# An antibody Fv against ribosomal protein uS17

The binder covered a surface of β-strands and neighbouring loops on bacterial small ribosomal subunit protein uS17, where hydrophobic side chains lay among charged ones.

Target: MSSPDREISRSRPVEEQVKTTGNREFVGVVTSDKMSKTIVVQVSTKKLHPLYKKYVARSKKYKAHDEKNDAHIGDTVRIQECRPVSKDKCWRLIEIVARAK

Starting Fv: VH: QVQLQESGPGLVKPSQTLSLTCTVSGYSITSIANWNWIRQHPGKGLEWIGYISSSGSTNYNPSLKSRVTISRDTSKNQFSLKLSSVTAADTAVYYCARKEAPEMYWGQGTLVTVSS VL: DVVMTQSPLSLPVTLGQPASISCRSSQSLVNGNGYAFLEWFQQRPGQSPRLLIYGGSNRASGVPDRFSGSGSGTDFTLKISRVEAEDVGVYYCYQTFTSPRTFGQGTKLEIK

HC and LC mark the binder's heavy and light chains, each numbered sequentially; residues without either label belong to the target. All structures and outcomes reflect how a computer model saw the interface, and none was measured in a laboratory. Each mutant was built on and compared with the baseline, the best design up to that point.

## The heavy-chain loops and CDR-L3

The first mutant combined HC T30W with LC R101Y. HC Thr30 had hydrogen-bonded to Lys68, while LC Arg101 formed a salt bridge with Glu25 and lay near the like-charged Arg78. The pair underperformed in silico, and no reliable pose emerged. Trading polar contacts for bulky rings may have been costly, but neither edit could be blamed alone.

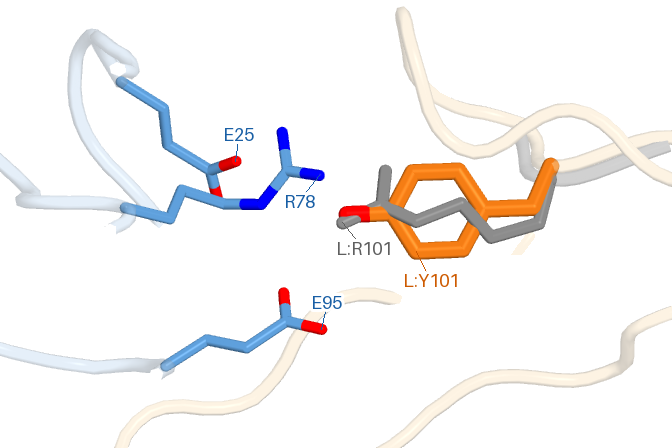
LC R101Y laid onto the earlier pose near Glu25, Arg78 and Glu95, with old side chains gray, new ones orange and target residues blue. Dashes in these pictures mark polar contacts in a single prediction; a bond that most other predictions lack is treated as absent in the text.

HC S55Y enlarged a CDR-H2 serine that rested against Arg92. This mutant ranked better and became the baseline. HC Tyr55 packed against Glu67, Arg92 and Leu93 and hydrogen-bonded to the Glu67 backbone. The ring probably covered surface that serine was too short to reach.

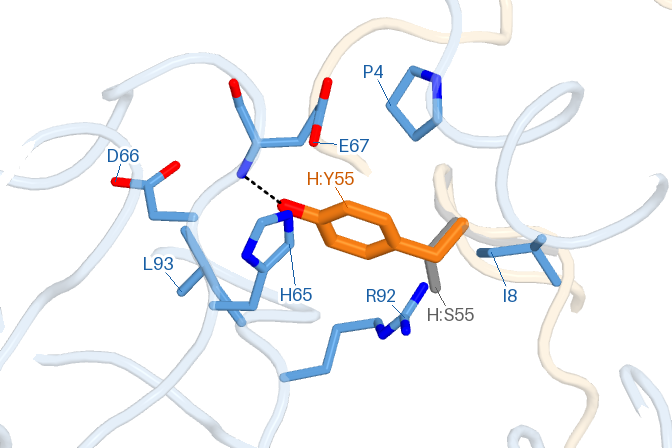
HC S55Y, with the old binder laid onto the new pose, near Glu67, Arg92 and Leu93.

In HC N34Q/S53E, the CDR-H1 asparagine had only grazed Ile94 and Glu95, and the CDR-H2 serine had no persistent contact. The mutant was expected to be a weaker binder and could not be placed with confidence. Longer polar side chains may have crowded the site, though their separate effects were unknown.

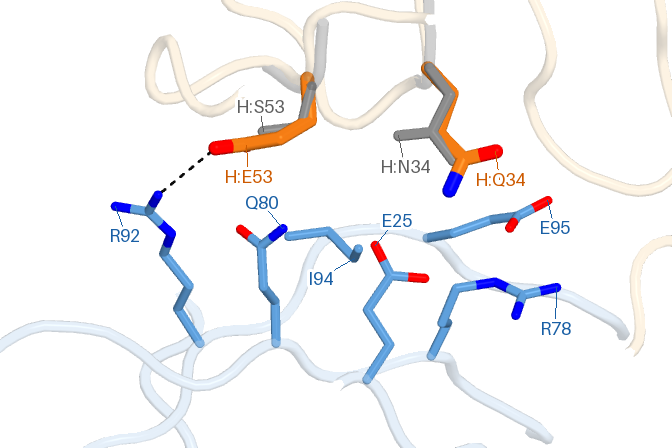
HC N34Q/S53E with Arg92, Ile94 and Glu95 among the surrounding target residues.

## CDR-L3 and the Glu25–Arg78–Glu95 patch

LC P100I replaced a proline that made no steady contact with the target. It outperformed the baseline in silico and was kept. The isoleucine made no steady contact either, but LC Ser99 gained a hydrogen bond to Glu25, LC Arg101 a salt bridge with Glu95, and LC Phe37 packing on Thr76. Meanwhile, HC Tyr55 lost Arg92, HC Ser57 lost Gln80 and LC Tyr35 lost Val97. Removing proline's backbone constraint may have let the loop present its neighbours more favorably.

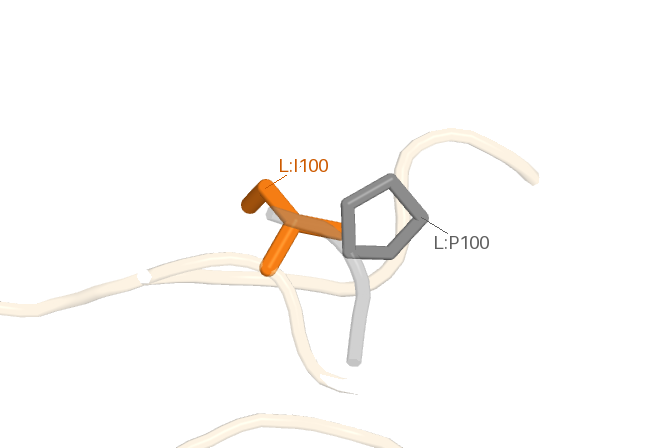
LC P100I, with the old binder laid onto the new pose and no target residue close enough to draw.

LC S99Y put a ring in place of the serine now bonded to Glu25. The mutant ranked worse. The tyrosine instead packed on Lys19 and hydrogen-bonded to the Thr20 backbone, while other binder residues picked up Glu15 and Lys19. These contacts apparently did not make up for the short link to Glu25.

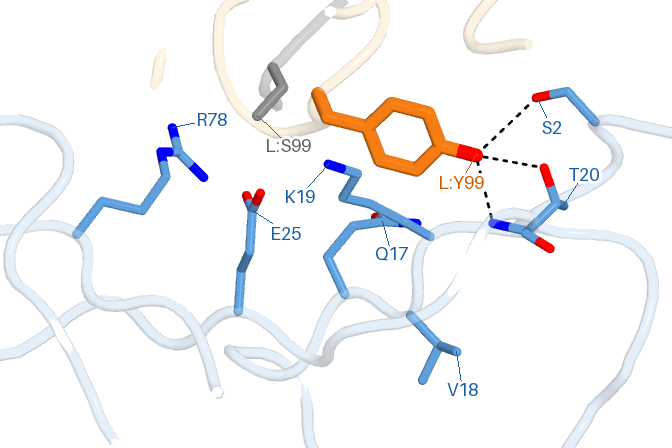
LC S99Y with Lys19, Thr20, Glu25 and Arg78 among the residues drawn.

LC R101N removed the arginine that paired with Glu95 while lying close to Arg78. Weaker binding was predicted. The short, neutral asparagine held no lasting contact, suggesting that the salt bridge had been worth more than any repulsion from Arg78 cost.

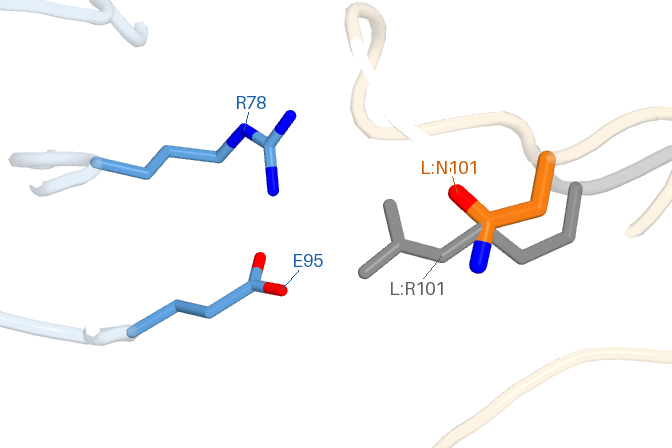
LC R101N beside Arg78 and Glu95.

## The Arg92–Ile94 stretch and Glu25

HC Y55F took the hydroxyl off a tyrosine that, in this baseline, packed against Leu93 and Ile94. The ranking was essentially unchanged, and tyrosine stayed. Phenylalanine made the same contacts, so the ring, more than the hydroxyl, seemed to account for the position's value.

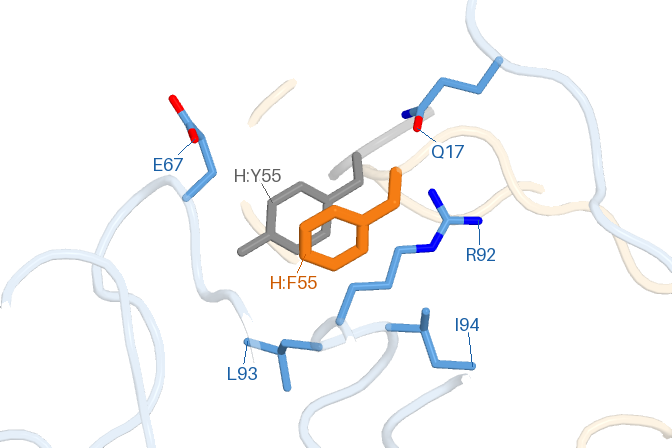
HC Y55F near Glu67, Arg92, Leu93 and Ile94.

LC S99D gave a negative charge to the residue that hydrogen-bonded with Glu25. It underperformed in silico. The aspartate sat near Glu25 without that bond, probably replacing an attraction with repulsion between carboxylates.

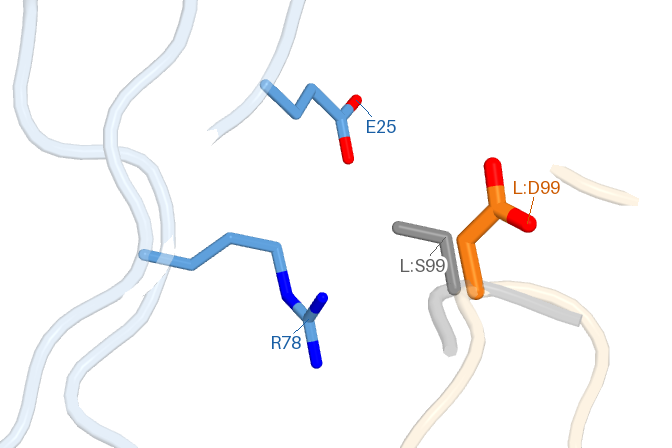
LC S99D beside Glu25 and Arg78.

## Around CDR-H2, CDR-H3 and Glu95

HC Y60Q altered a CDR-H2 tyrosine with no stable target contact. It ranked about level with the baseline and was not retained. Glutamine was equally unengaged, consistent with a position outside the working interface.

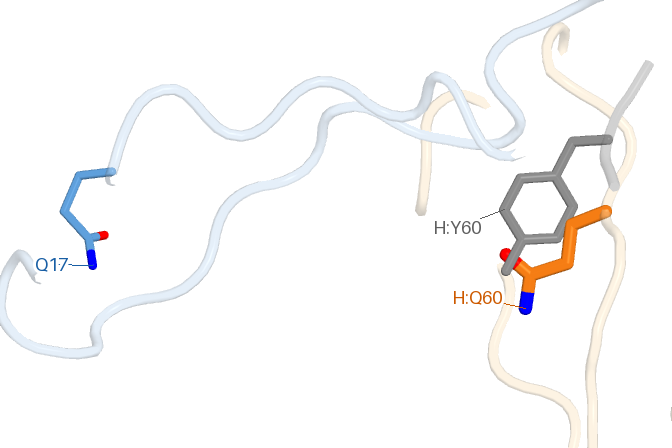
HC Y60Q with Gln17 nearby.

HC K99G stripped the side chain from a CDR-H3 lysine that likewise had no stable target contact. This mutant was expected to be a far weaker binder, and its pose was uncertain. Target contacts did not explain the loss. The lysine may have supported the loop from within, or glycine may have made it too flexible.

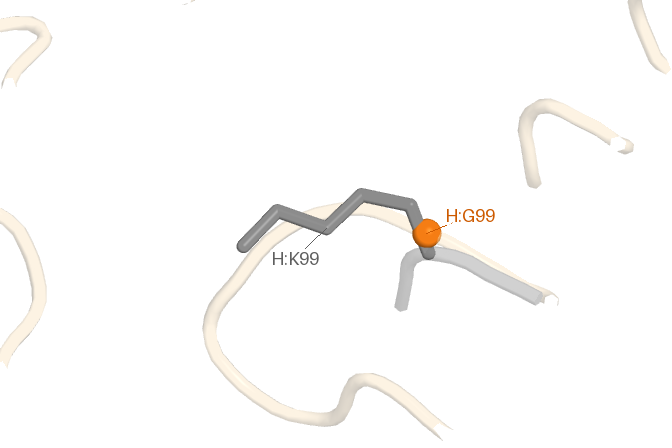
HC K99G, with no target residue close enough to draw.

HC N34L replaced an asparagine that by then both hydrogen-bonded to Glu95 and packed against it. The mutant ranked better and was carried forward. Leucine kept only the packing, and the pose shifted: HC Tyr55 regained Arg92, while HC Ser57 and HC Asn59 hydrogen-bonded to Gln80 and Glu25, respectively. A compact nonpolar side chain may have fitted better against the carbons of Glu95, although the benefit could also have come from the repositioning.

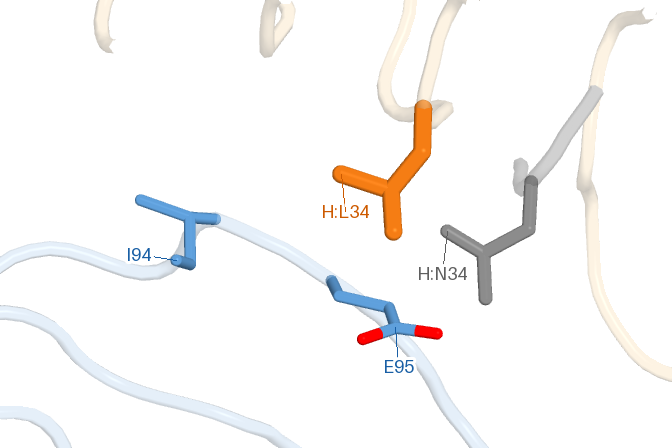
HC N34L beside Ile94 and Glu95.

HC S57N and LC S99T together changed serines that hydrogen-bonded to Gln80 and Glu25, respectively. The combination ranked worse. HC Asn57 bonded to Arg92 instead, and LC Thr99 only brushed Glu25 and Arg78. LC Tyr35 recovered Val97, but HC Asn59 lost Glu25 and LC Phe37 lost Thr76. A loosened hold on Glu25 would fit the other LC Ser99 mutants, though the heavy-chain edit may have contributed.

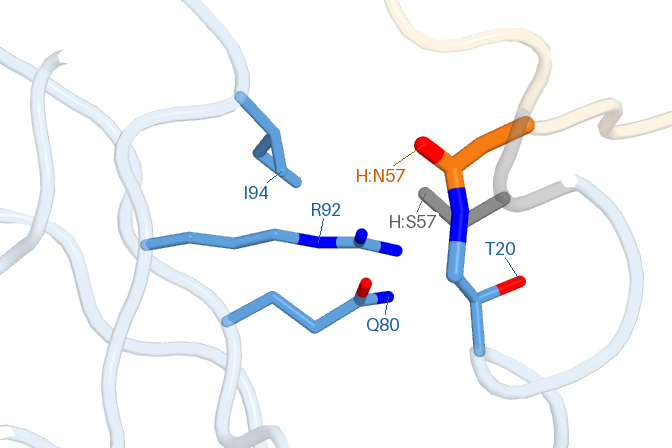
HC S57N near Gln80, Arg92 and Ile94.

## The Ile96–Ala98 strand and the CDR1 loops

HC E100L/P102A changed CDR-H3 residues on either side of HC Ala101, neither in steady contact with the target. The mutant outperformed the baseline in silico and replaced it. HC Leu100 packed on Ile96, and HC Ala102 lightly touched Val97. HC Ala101 regained a backbone-to-backbone hydrogen bond with Ile96 and moved its packing from Val97 to Ala98. LC Asn33 bonded to Ser44, while HC Asn59 lost Glu25. A less charged, less constrained loop plausibly suited this hydrophobic strand, but the credit belonged to the pair.

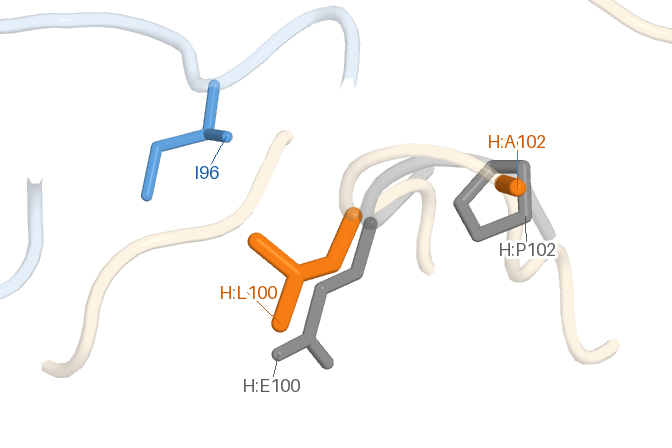
HC E100L/P102A beside Ile96.

LC N31A shortened a CDR-L1 asparagine that just reached Val27. Predicted binding was about the same, so the baseline stood. Alanine made no steady contact and LC Asn33 lost its bond to Ser44, suggesting that neither interaction was decisive.

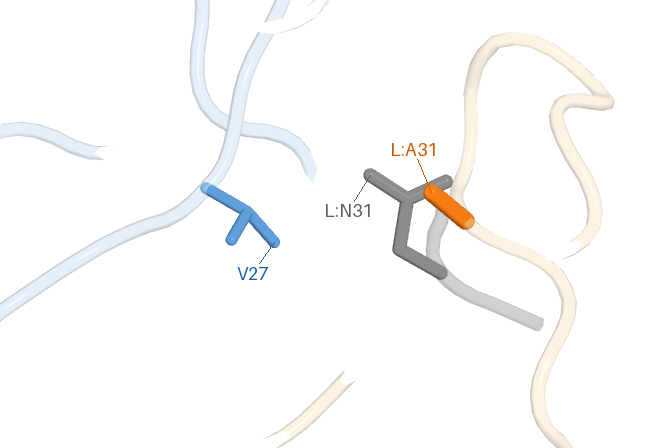
LC N31A near Val27.

HC S31R replaced a CDR-H1 serine that hydrogen-bonded to Lys68. It ranked no better or worse, and serine remained. Arginine packed on Lys68 and formed a salt bridge with Asp70, while HC Ile32 gained packing on Glu95. These gains may simply have offset the lost hydrogen bond.

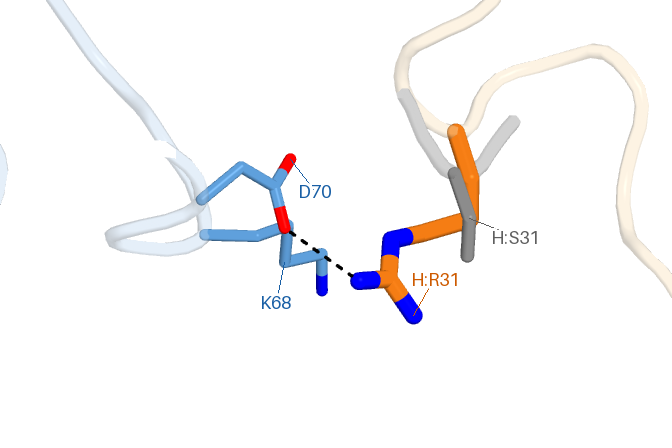
HC S31R beside Lys68 and Asp70.

## The interface as a whole

The best design carried HC N34L/S55Y/E100L/P102A and LC P100I. It ranked far better than the starting Fv, with a confidently predicted interface.

Final Fv: VH: QVQLQESGPGLVKPSQTLSLTCTVSGYSITSIALWNWIRQHPGKGLEWIGYISSYGSTNYNPSLKSRVTISRDTSKNQFSLKLSSVTAADTAVYYCARKLAAEMYWGQGTLVTVSS VL: DVVMTQSPLSLPVTLGQPASISCRSSQSLVNGNGYAFLEWFQQRPGQSPRLLIYGGSNRASGVPDRFSGSGSGTDFTLKISRVEAEDVGVYYCYQTFTSIRTFGQGTKLEIK

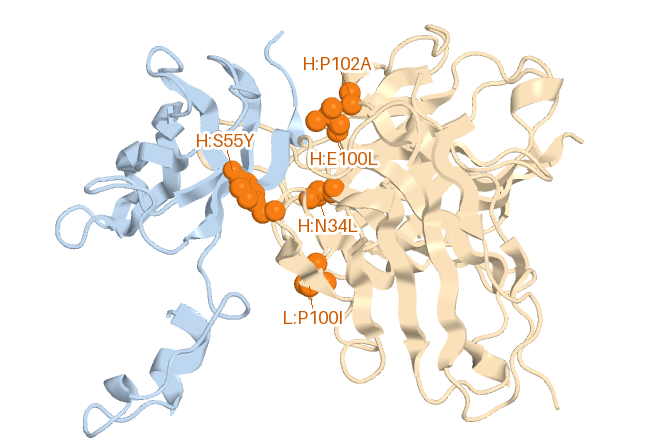
The final complex, with the target pale blue, the binder pale orange and side chains that differ from the start as orange spheres.

The predictions favored nonpolar cover along the target's Arg92–Ala98 stretch: an aromatic ring at HC 55, leucine at HC 34 against Glu95, and HC Leu100 by Ile96, introduced together with HC Ala102. HC Ile32, LC Tyr35 and LC Phe37 completed the packing, while backbone hydrogen bonds joined HC Ala101 to Ile96, LC Gly32 to Ser44, and CDR-L3 to Arg78. Those positions were never varied, so their preferences remained untested.

At the charged patch, the predictions favored a small hydroxyl donor, LC Ser99, for Glu25 and a long positive side chain, LC Arg101, for Glu95, with isoleucine rather than proline between them. They disfavored bulk or negative charge at LC 99, a short neutral residue at LC 101, and above all glycine at HC 99, a position that mattered without any steady contact with the target.